Substitutions in a nanobody directed at a Dysgonomonas DUF4377 protein

The target was a DUF4377 domain-containing protein from Dysgonomonas, or possibly one domain of it: MHKSILALLGIILFLGSCTNNKNVERLTVASDYGACVGVVPQKCLWIKAEGSDQWEFWYSDIEGFNYEPGYEYVLEVKRESVALPAADQSSIKYVLEKVISKTRKQSEGLPM

The starting nanobody, numbered sequentially along its chain, was: EVQLQASGGGLVQPGGSLRLSCAASGITIRFKDMSWYRQAPGKQREVVATIASDGETNYQDSVEGRFTISRDMAKNTVYLQMNSLKPEDTAVYFCNAQFGFRGQGEYWGQGTQVTVSS

Co-folded model of the target and the binder:
Amino acid sequence: MHKSILALLGIILFLGSCTNNKNVERLTVASDYGACVGVVPQKCLWIKAEGSDQWEFWYSDIEGFNYEPGYEYVLEVKRESVALPAADQSSIKYVLEKVISKTRKQSEGLPM
Amino acid sequence: EVQLQASGGGLVQPGGSLRLSCAASGITIRFKDMSWYRQAPGKQREVVATIASDGETNYQDSVEGRFTISRDMAKNTVYLQMNSLKPEDTAVYFCNAQFGFRGQGEYWGQGTQVTVSS
């Protein structure tokens, strides 16, 4: 009487892909704020969009992102439509999906 | 430096078509609300069409159904396809970019002249 123990190979199929969510943006966030002007003078994050070699101001909040000066970040953020926005509210908000990296460094090439 | 370079204007007969282009550099149009404005001689500048960062469009009533705003993310360029042009569409057309609500991070392009004359 042979006891054959068949090892059950659990194949975990990851059928989901992050590419299924086309509203996800990868952003590099600089280690320092910049001085920008929105409704009034304020501080803005400096960001680089994926594929850009230029820093640009980011005027929106990123929900769930706890920014610390002194670190350069790479984030994935999701663009979400605001359901029934108020007359004075943007129809788009940005929500942190993932912190890809958080590196203690001084970002290079920041404008003034 | 941020630049919005508008082009594609010209002289056209009533019922004709033109396509305006606005090539952006120094900003990423994917994150912006992009608009076309126009200003006729002696008139105030008025918004003609807007495409929000999520791709939602809005049009002035007088151009709806005739004009189409669109964008090409790879070229960082916004377009205005103008069909069934009328003499009252004669104006200088300007490209505008804003980061979200209330004109935050607002930039203007140079104008391009559109003249519709029989």

All structures were predicted, and all statements about binding were computed from them rather than measured.

The first trial paired p.Asp54Gln in CDR2 with p.Gly105Asp in CDR3. Asp54 had rested against target Ile92, while Gly105 had grazed target Val37 and Tyr59. For the binder carrying both, predicted association was strongly disfavored relative to the starting design, which remained the incumbent, or best design so far. No reliable binding arrangement emerged, and neither substitution could be singled out as the cause.

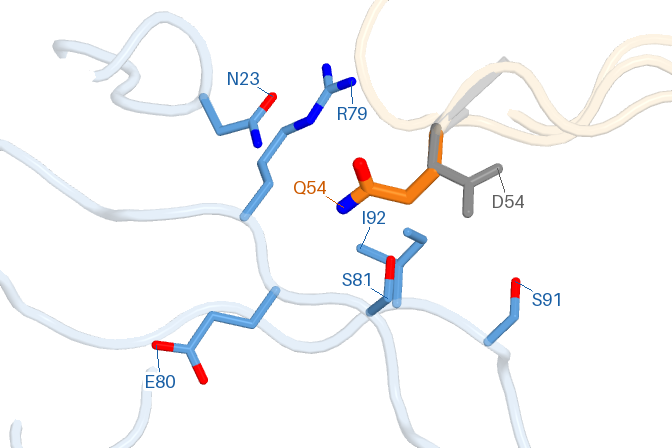
The p.Asp54Gln site, overlaid on the earlier pose near target Arg79, Ser91 and Ile92, with the old side chain gray, the new one orange and target residues blue. The close-ups each come from a single predicted structure, whose polar contacts are dashed; the text follows the consensus of the predictions, so the two can differ.

The second trial introduced p.Ile27Phe in CDR1, where isoleucine had only brushed target Glu56. With phenylalanine in place, modelled binding was much weaker than for the incumbent. The variant could not be placed with confidence. So faint an original contact did not explain the loss, though the larger ring may have disturbed the loop.

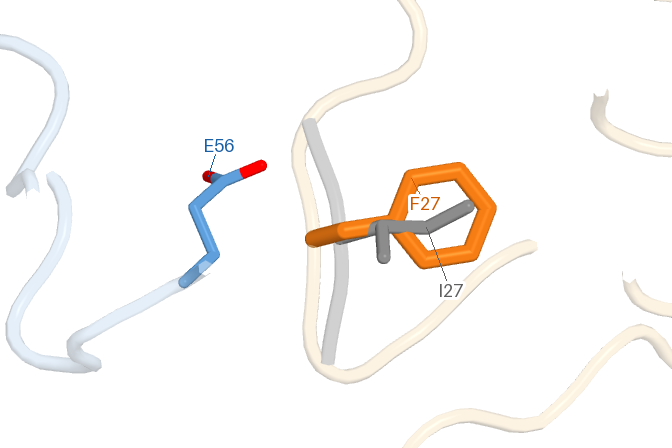
The p.Ile27Phe variant overlaid on the earlier pose, beside target Glu56.

In the third trial, p.Lys32Pro replaced a CDR1 lysine that formed a salt bridge with target Glu56. The predicted effect on binding was a large reduction, with no dependable pose. Proline removed the charge, but it also restricts the backbone and lacks an amide hydrogen, so a distorted loop was a plausible cause.

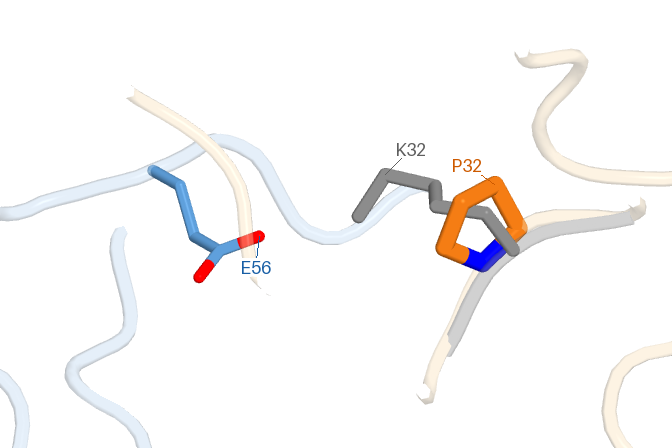
The p.Lys32Pro variant overlaid on the earlier pose, beside target Glu56.

The fourth trial tested p.Gly105Leu alone, at the glycine bordering target Val37 and Tyr59. Binding dropped sharply in the model, and the complex had no well-defined arrangement. Glycine needs little room and permits unusual backbone angles, and leucine may have compromised either property.

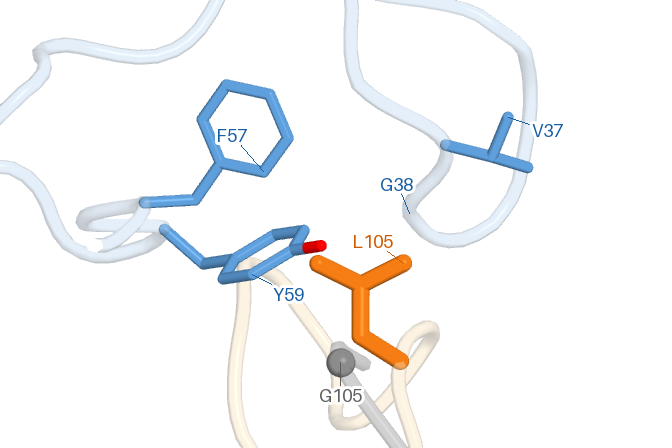
The p.Gly105Leu variant overlaid on the earlier pose, among target Val37, Gly38, Phe57 and Tyr59.

The fifth trial made p.Gln104Ile in CDR3, where glutamine lay against target Gly38 and Tyr59. The mutant showed enhanced predicted binding and became the incumbent. Isoleucine kept the same partners, which suggested that a branched hydrocarbon suited the tyrosine ring and neighboring backbone better than a flexible, polar amide did.

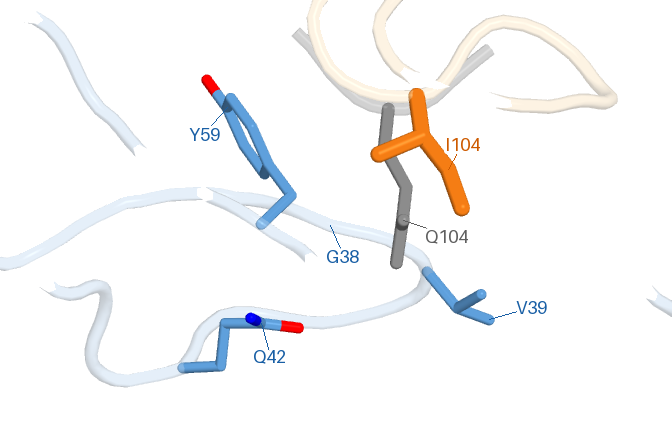
The p.Gln104Ile substitution with target Gly38, Val39, Gln42 and Tyr59.

The sixth trial combined p.Arg30Ile in CDR1 with p.Gly105Val. Arg30 had lain along target Glu25 and formed a salt bridge with it, and Gly105 had skimmed target Tyr59. The variant was predicted to bind more loosely than the incumbent. Ile30 still met Glu25 and made a backbone hydrogen bond to target Arg79, while binder Phe31 and Ser53 also gained contacts. However, the salt bridge was gone, and Val105 took over from Ile104 against target Gly38 and Tyr59. Either change could have been costly.

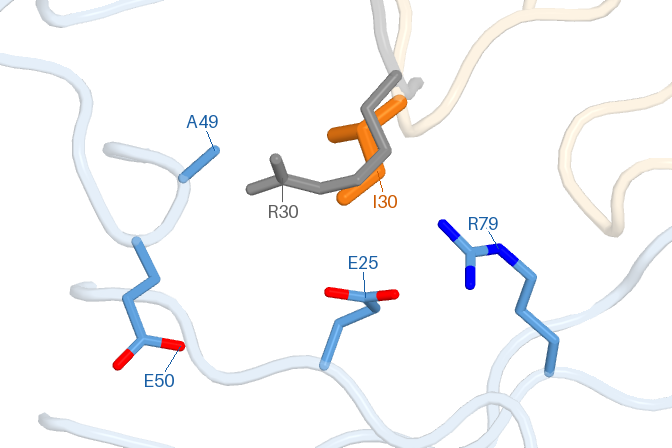
The p.Arg30Ile substitution with target Glu25, Ala49, Glu50 and Arg79.

The seventh trial introduced p.Phe101Gly in CDR3, where the incumbent's ring made only glancing contact with target Ala87. For this binder, predicted association was favored over the incumbent, and the substitution was carried forward. Gly101 had no persistent target contact, so direct interactions did not explain the gain. Removing a bulky, underused ring may have let the loop settle more easily.

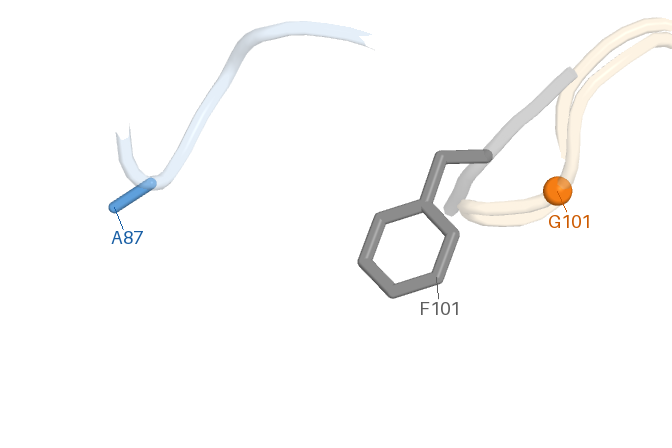
The p.Phe101Gly substitution with target Ala87.

The eighth trial made p.Thr28Ser in CDR1. Threonine had touched target Ala49 and hydrogen-bonded to target Glu56 through both backbone and side chain. With serine in place, computed binding was about the same, and the incumbent was retained. Of those interactions only the backbone bond survived, and binder Gly26 lost its bond to target Gln54. New contacts from binder Arg30 and Ser53 to target Arg79, and from Phe31 to target Tyr94, perhaps compensated.

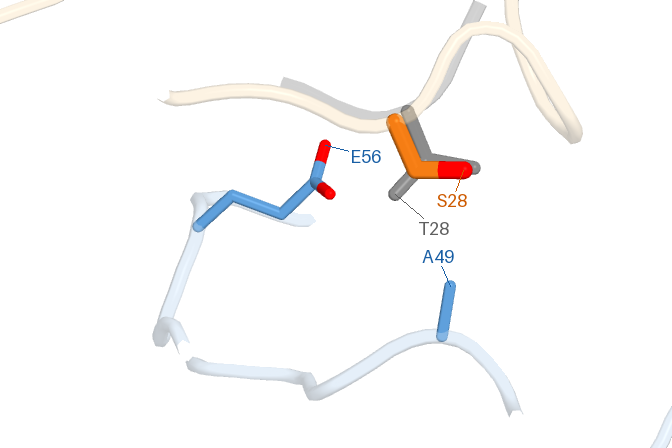
The p.Thr28Ser substitution with target Ala49 and Glu56.

The ninth trial tested p.Arg30Thr, at the arginine paired with target Glu25. Judged against the incumbent, the predicted effect was a reduction in binding. Threonine still touched Glu25 but could not form a salt bridge, and binder Phe31 shifted from target Ile47 and Ala49 toward Tyr94. Despite small gains at binder Ile27 and Ser53, the result suggested that a long, positive side chain mattered here.

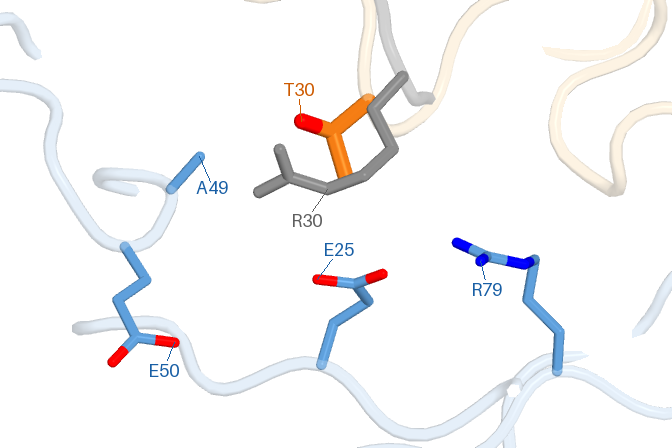
The p.Arg30Thr substitution with target Glu25, Ala49, Glu50 and Arg79.

The tenth trial introduced p.Tyr107Val at the end of CDR3, where tyrosine lightly touched target Tyr59. Modelled binding fell steeply, and no trustworthy pose was found. The slight contact hardly accounted for this, so the aromatic ring may also have supported the loop's shape.

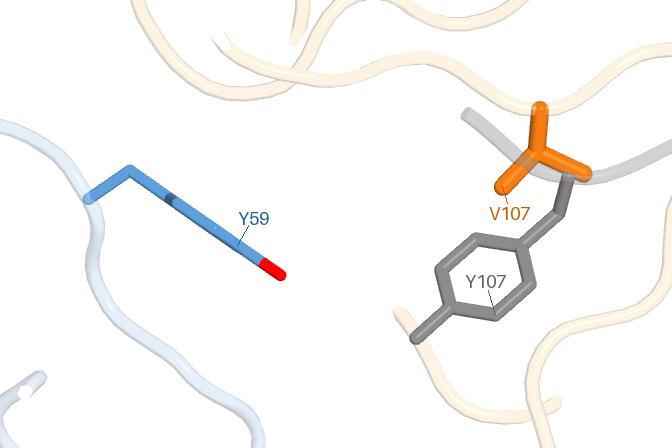
The p.Tyr107Val substitution with target Tyr59.

In the eleventh trial, p.Phe99Met replaced a CDR3 ring seated against target Trp58, Tyr59 and Ser60. Predicted binding of the mutant was greatly diminished. Methionine reached Trp58 and Ser60 but lost Tyr59. Hydrophobicity alone seemed insufficient at this aromatic patch, where a rigid, flat ring probably fitted better than a flexible chain.

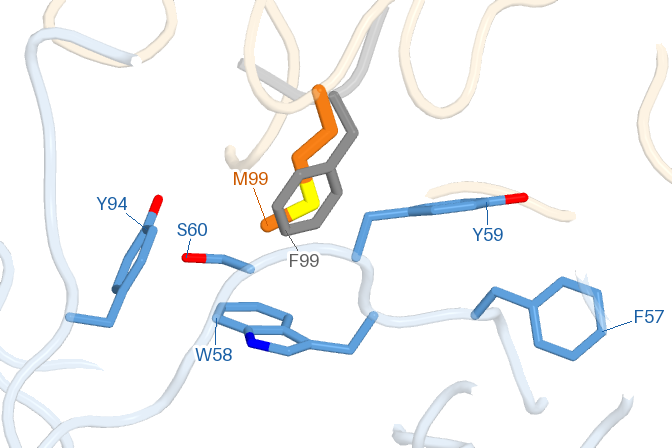
The p.Phe99Met substitution with target Phe57, Trp58, Tyr59, Ser60 and Tyr94.

The twelfth trial returned to p.Gly105Leu, now alongside Ile104 and Gly101, with the glycine at position 105 still at the edge of target Val37 and Tyr59. The variant was expected to bind far more loosely than the incumbent. Again it had no convincing pose, so the nearby changes had apparently not made room for leucine.

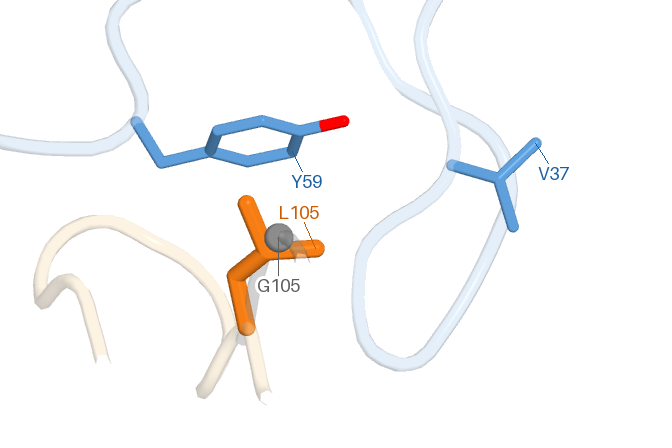
The p.Gly105Leu substitution with target Val37 and Tyr59.

The thirteenth trial joined p.Ser53Ala in CDR2 with p.Ile104Glu. Ser53 had lightly met target Arg79, Ile92 and Tyr94, while Ile104 had nestled against target Gly38, Val39 and Tyr59. Predicted association of this binder was disfavored relative to the incumbent. Ala53 no longer reached Tyr94, and Glu104 retained only Tyr59. A carboxylate was probably ill suited to that largely nonpolar surface, although the lost serine hydroxyl may have contributed.

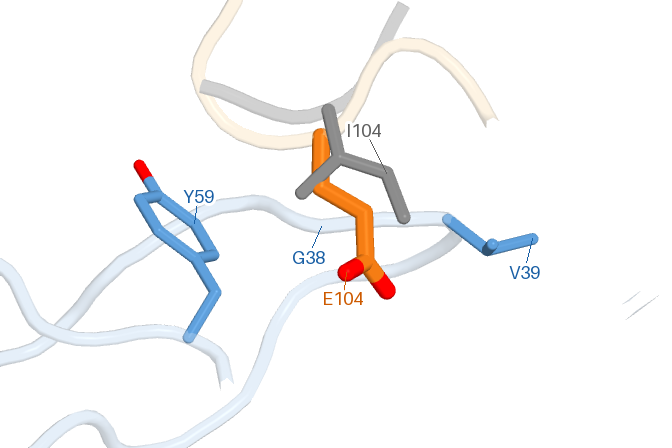
The p.Ile104Glu substitution with target Gly38, Val39 and Tyr59.

The fourteenth trial combined p.Arg30Ser with p.Tyr107Trp, altering the salt bridge partner of target Glu25 and the ring that skirted target Tyr59. With both in place, modelled binding was much weaker than for the incumbent. Trp107 sat more fully against Tyr59, but Ser30 left Glu25 and merely brushed target Ala49, while binder Phe31 exchanged target Ile47 for Tyr94. The lost charge pair fitted the earlier results at position 30, but the tryptophan's own effect remained unknown.

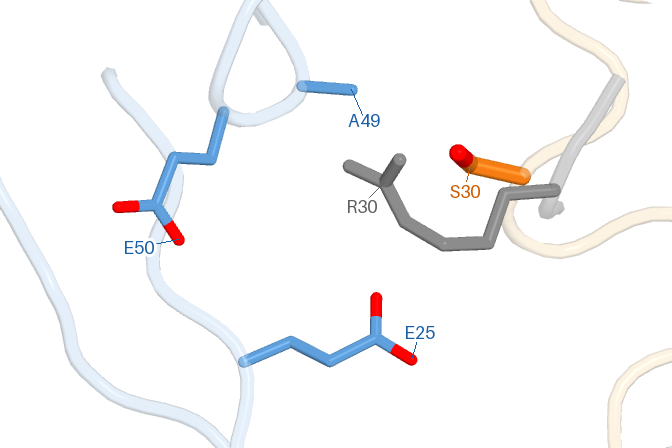
The p.Arg30Ser substitution with target Glu25, Ala49 and Glu50.

The fifteenth trial made p.Ile104Pro, at the isoleucine covering target Gly38, Val39 and Tyr59. The computed effect on binding was a large reduction. Proline kept Gly38 and Tyr59 but not Val39, and binder Thr28 lost target Ala49 as Asp54 gained target Arg79. Glutamine had also lacked the Val39 contact, so proline's constraint on the backbone may have been an additional cost.

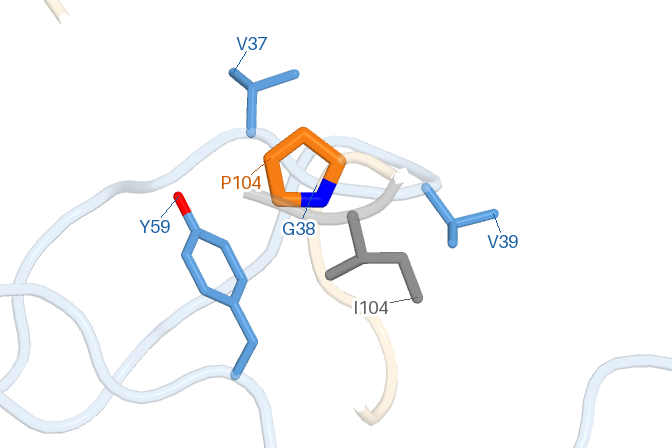
The p.Ile104Pro substitution with target Val37, Gly38, Val39 and Tyr59.

The sixteenth trial paired p.Phe99Leu with p.Gly105Met. Phe99 had engaged target Trp58, Tyr59 and Ser60, and Gly105 had lain just within reach of target Val37 and Tyr59. Binding dropped markedly in the model, leaving the pose uncertain. Removing the ring at 99 and adding bulk at 105 had each been unfavorable before, so both may have contributed.

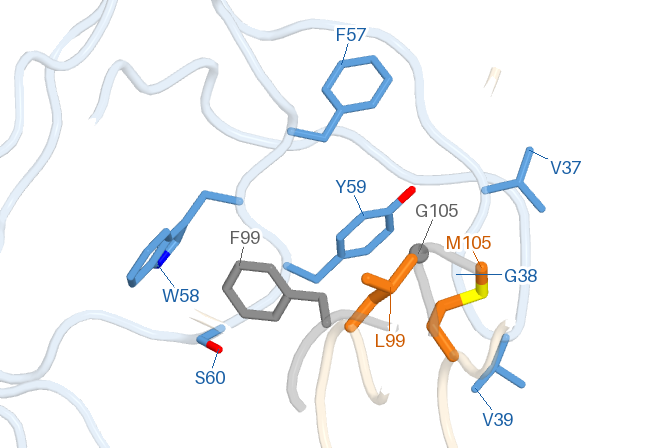
The p.Phe99Leu and p.Gly105Met substitutions with target Val37 to Val39 and Phe57 to Ser60.

The seventeenth trial combined p.Lys32Tyr with p.Ala52Lys in CDR2. Lys32 had formed the salt bridge to target Glu56, whereas Ala52 had no lasting target contact. Predicted binding was enhanced, and the mutant became the incumbent. Tyr32 lightly touched target Glu56, Phe57 and Tyr59, Lys52 grazed target Ser91, and binder Tyr107 gained a hydrogen bond to Tyr59. Binder Gly26 lost its bond to target Gln54, and Phe31 lost target Ile47. Neither substitution could be credited alone, but the Lys32 salt bridge appeared dispensable, pointing to backbone effects in the earlier proline result.

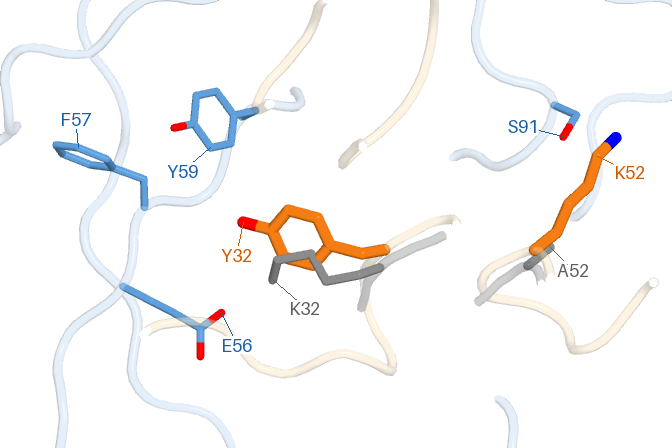
The p.Lys32Tyr and p.Ala52Lys substitutions with target Glu56, Phe57, Tyr59 and Ser91.

This design was the best overall. It carried p.Lys32Tyr, p.Ala52Lys, p.Phe101Gly and p.Gln104Ile, had a confidently modelled interface, and was predicted to bind far better than the starting nanobody.

Its sequence was: EVQLQASGGGLVQPGGSLRLSCAASGITIRFYDMSWYRQAPGKQREVVATIKSDGETNYQDSVEGRFTISRDMAKNTVYLQMNSLKPEDTAVYFCNAQFGGRGIGEYWGQGTQVTVSS

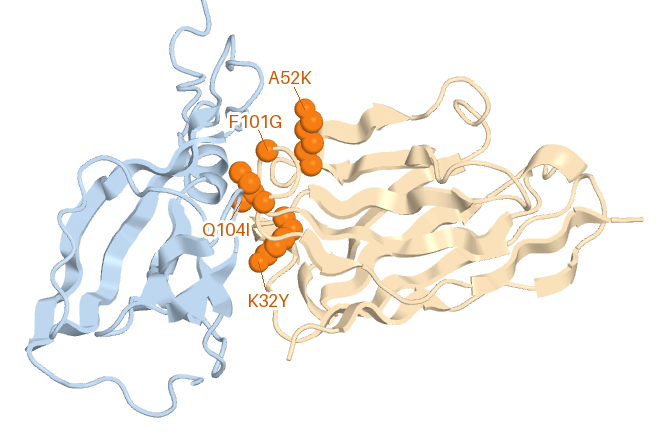
The final complex, with the target pale blue, the binder pale orange and the side chains that differ from the start shown as orange spheres.

Overall, the predictions favored a binder that covered target Trp58 and Tyr59 with aromatic and nonpolar groups. These were a phenylalanine at binder position 99, a branched hydrophobic residue at 104 reaching target Val39 and Tyr59, and a tyrosine at 107 hydrogen-bonded to Tyr59. In CDR1 they favored arginine at 30 opposite target Glu25, and threonine or serine at 28 with its backbone bonded to target Glu56. Binder Phe31, against target Glu25, Leu27, Ala49 and Trp58, and binder Asp54, against target Ile92, completed the interface, although the former was never varied and the latter never alone.

The predictions also favored glycine at binder positions 101 and 105, and Tyr32 with Lys52 as a pair. They disfavored proline at 32 or 104, phenylalanine at 27, bulk at 105, methionine at 99, valine at 107 and shorter, neutral residues at 30, with less certain evidence against a negative charge at 104. Light contact with the target was no assurance that a position could be changed freely.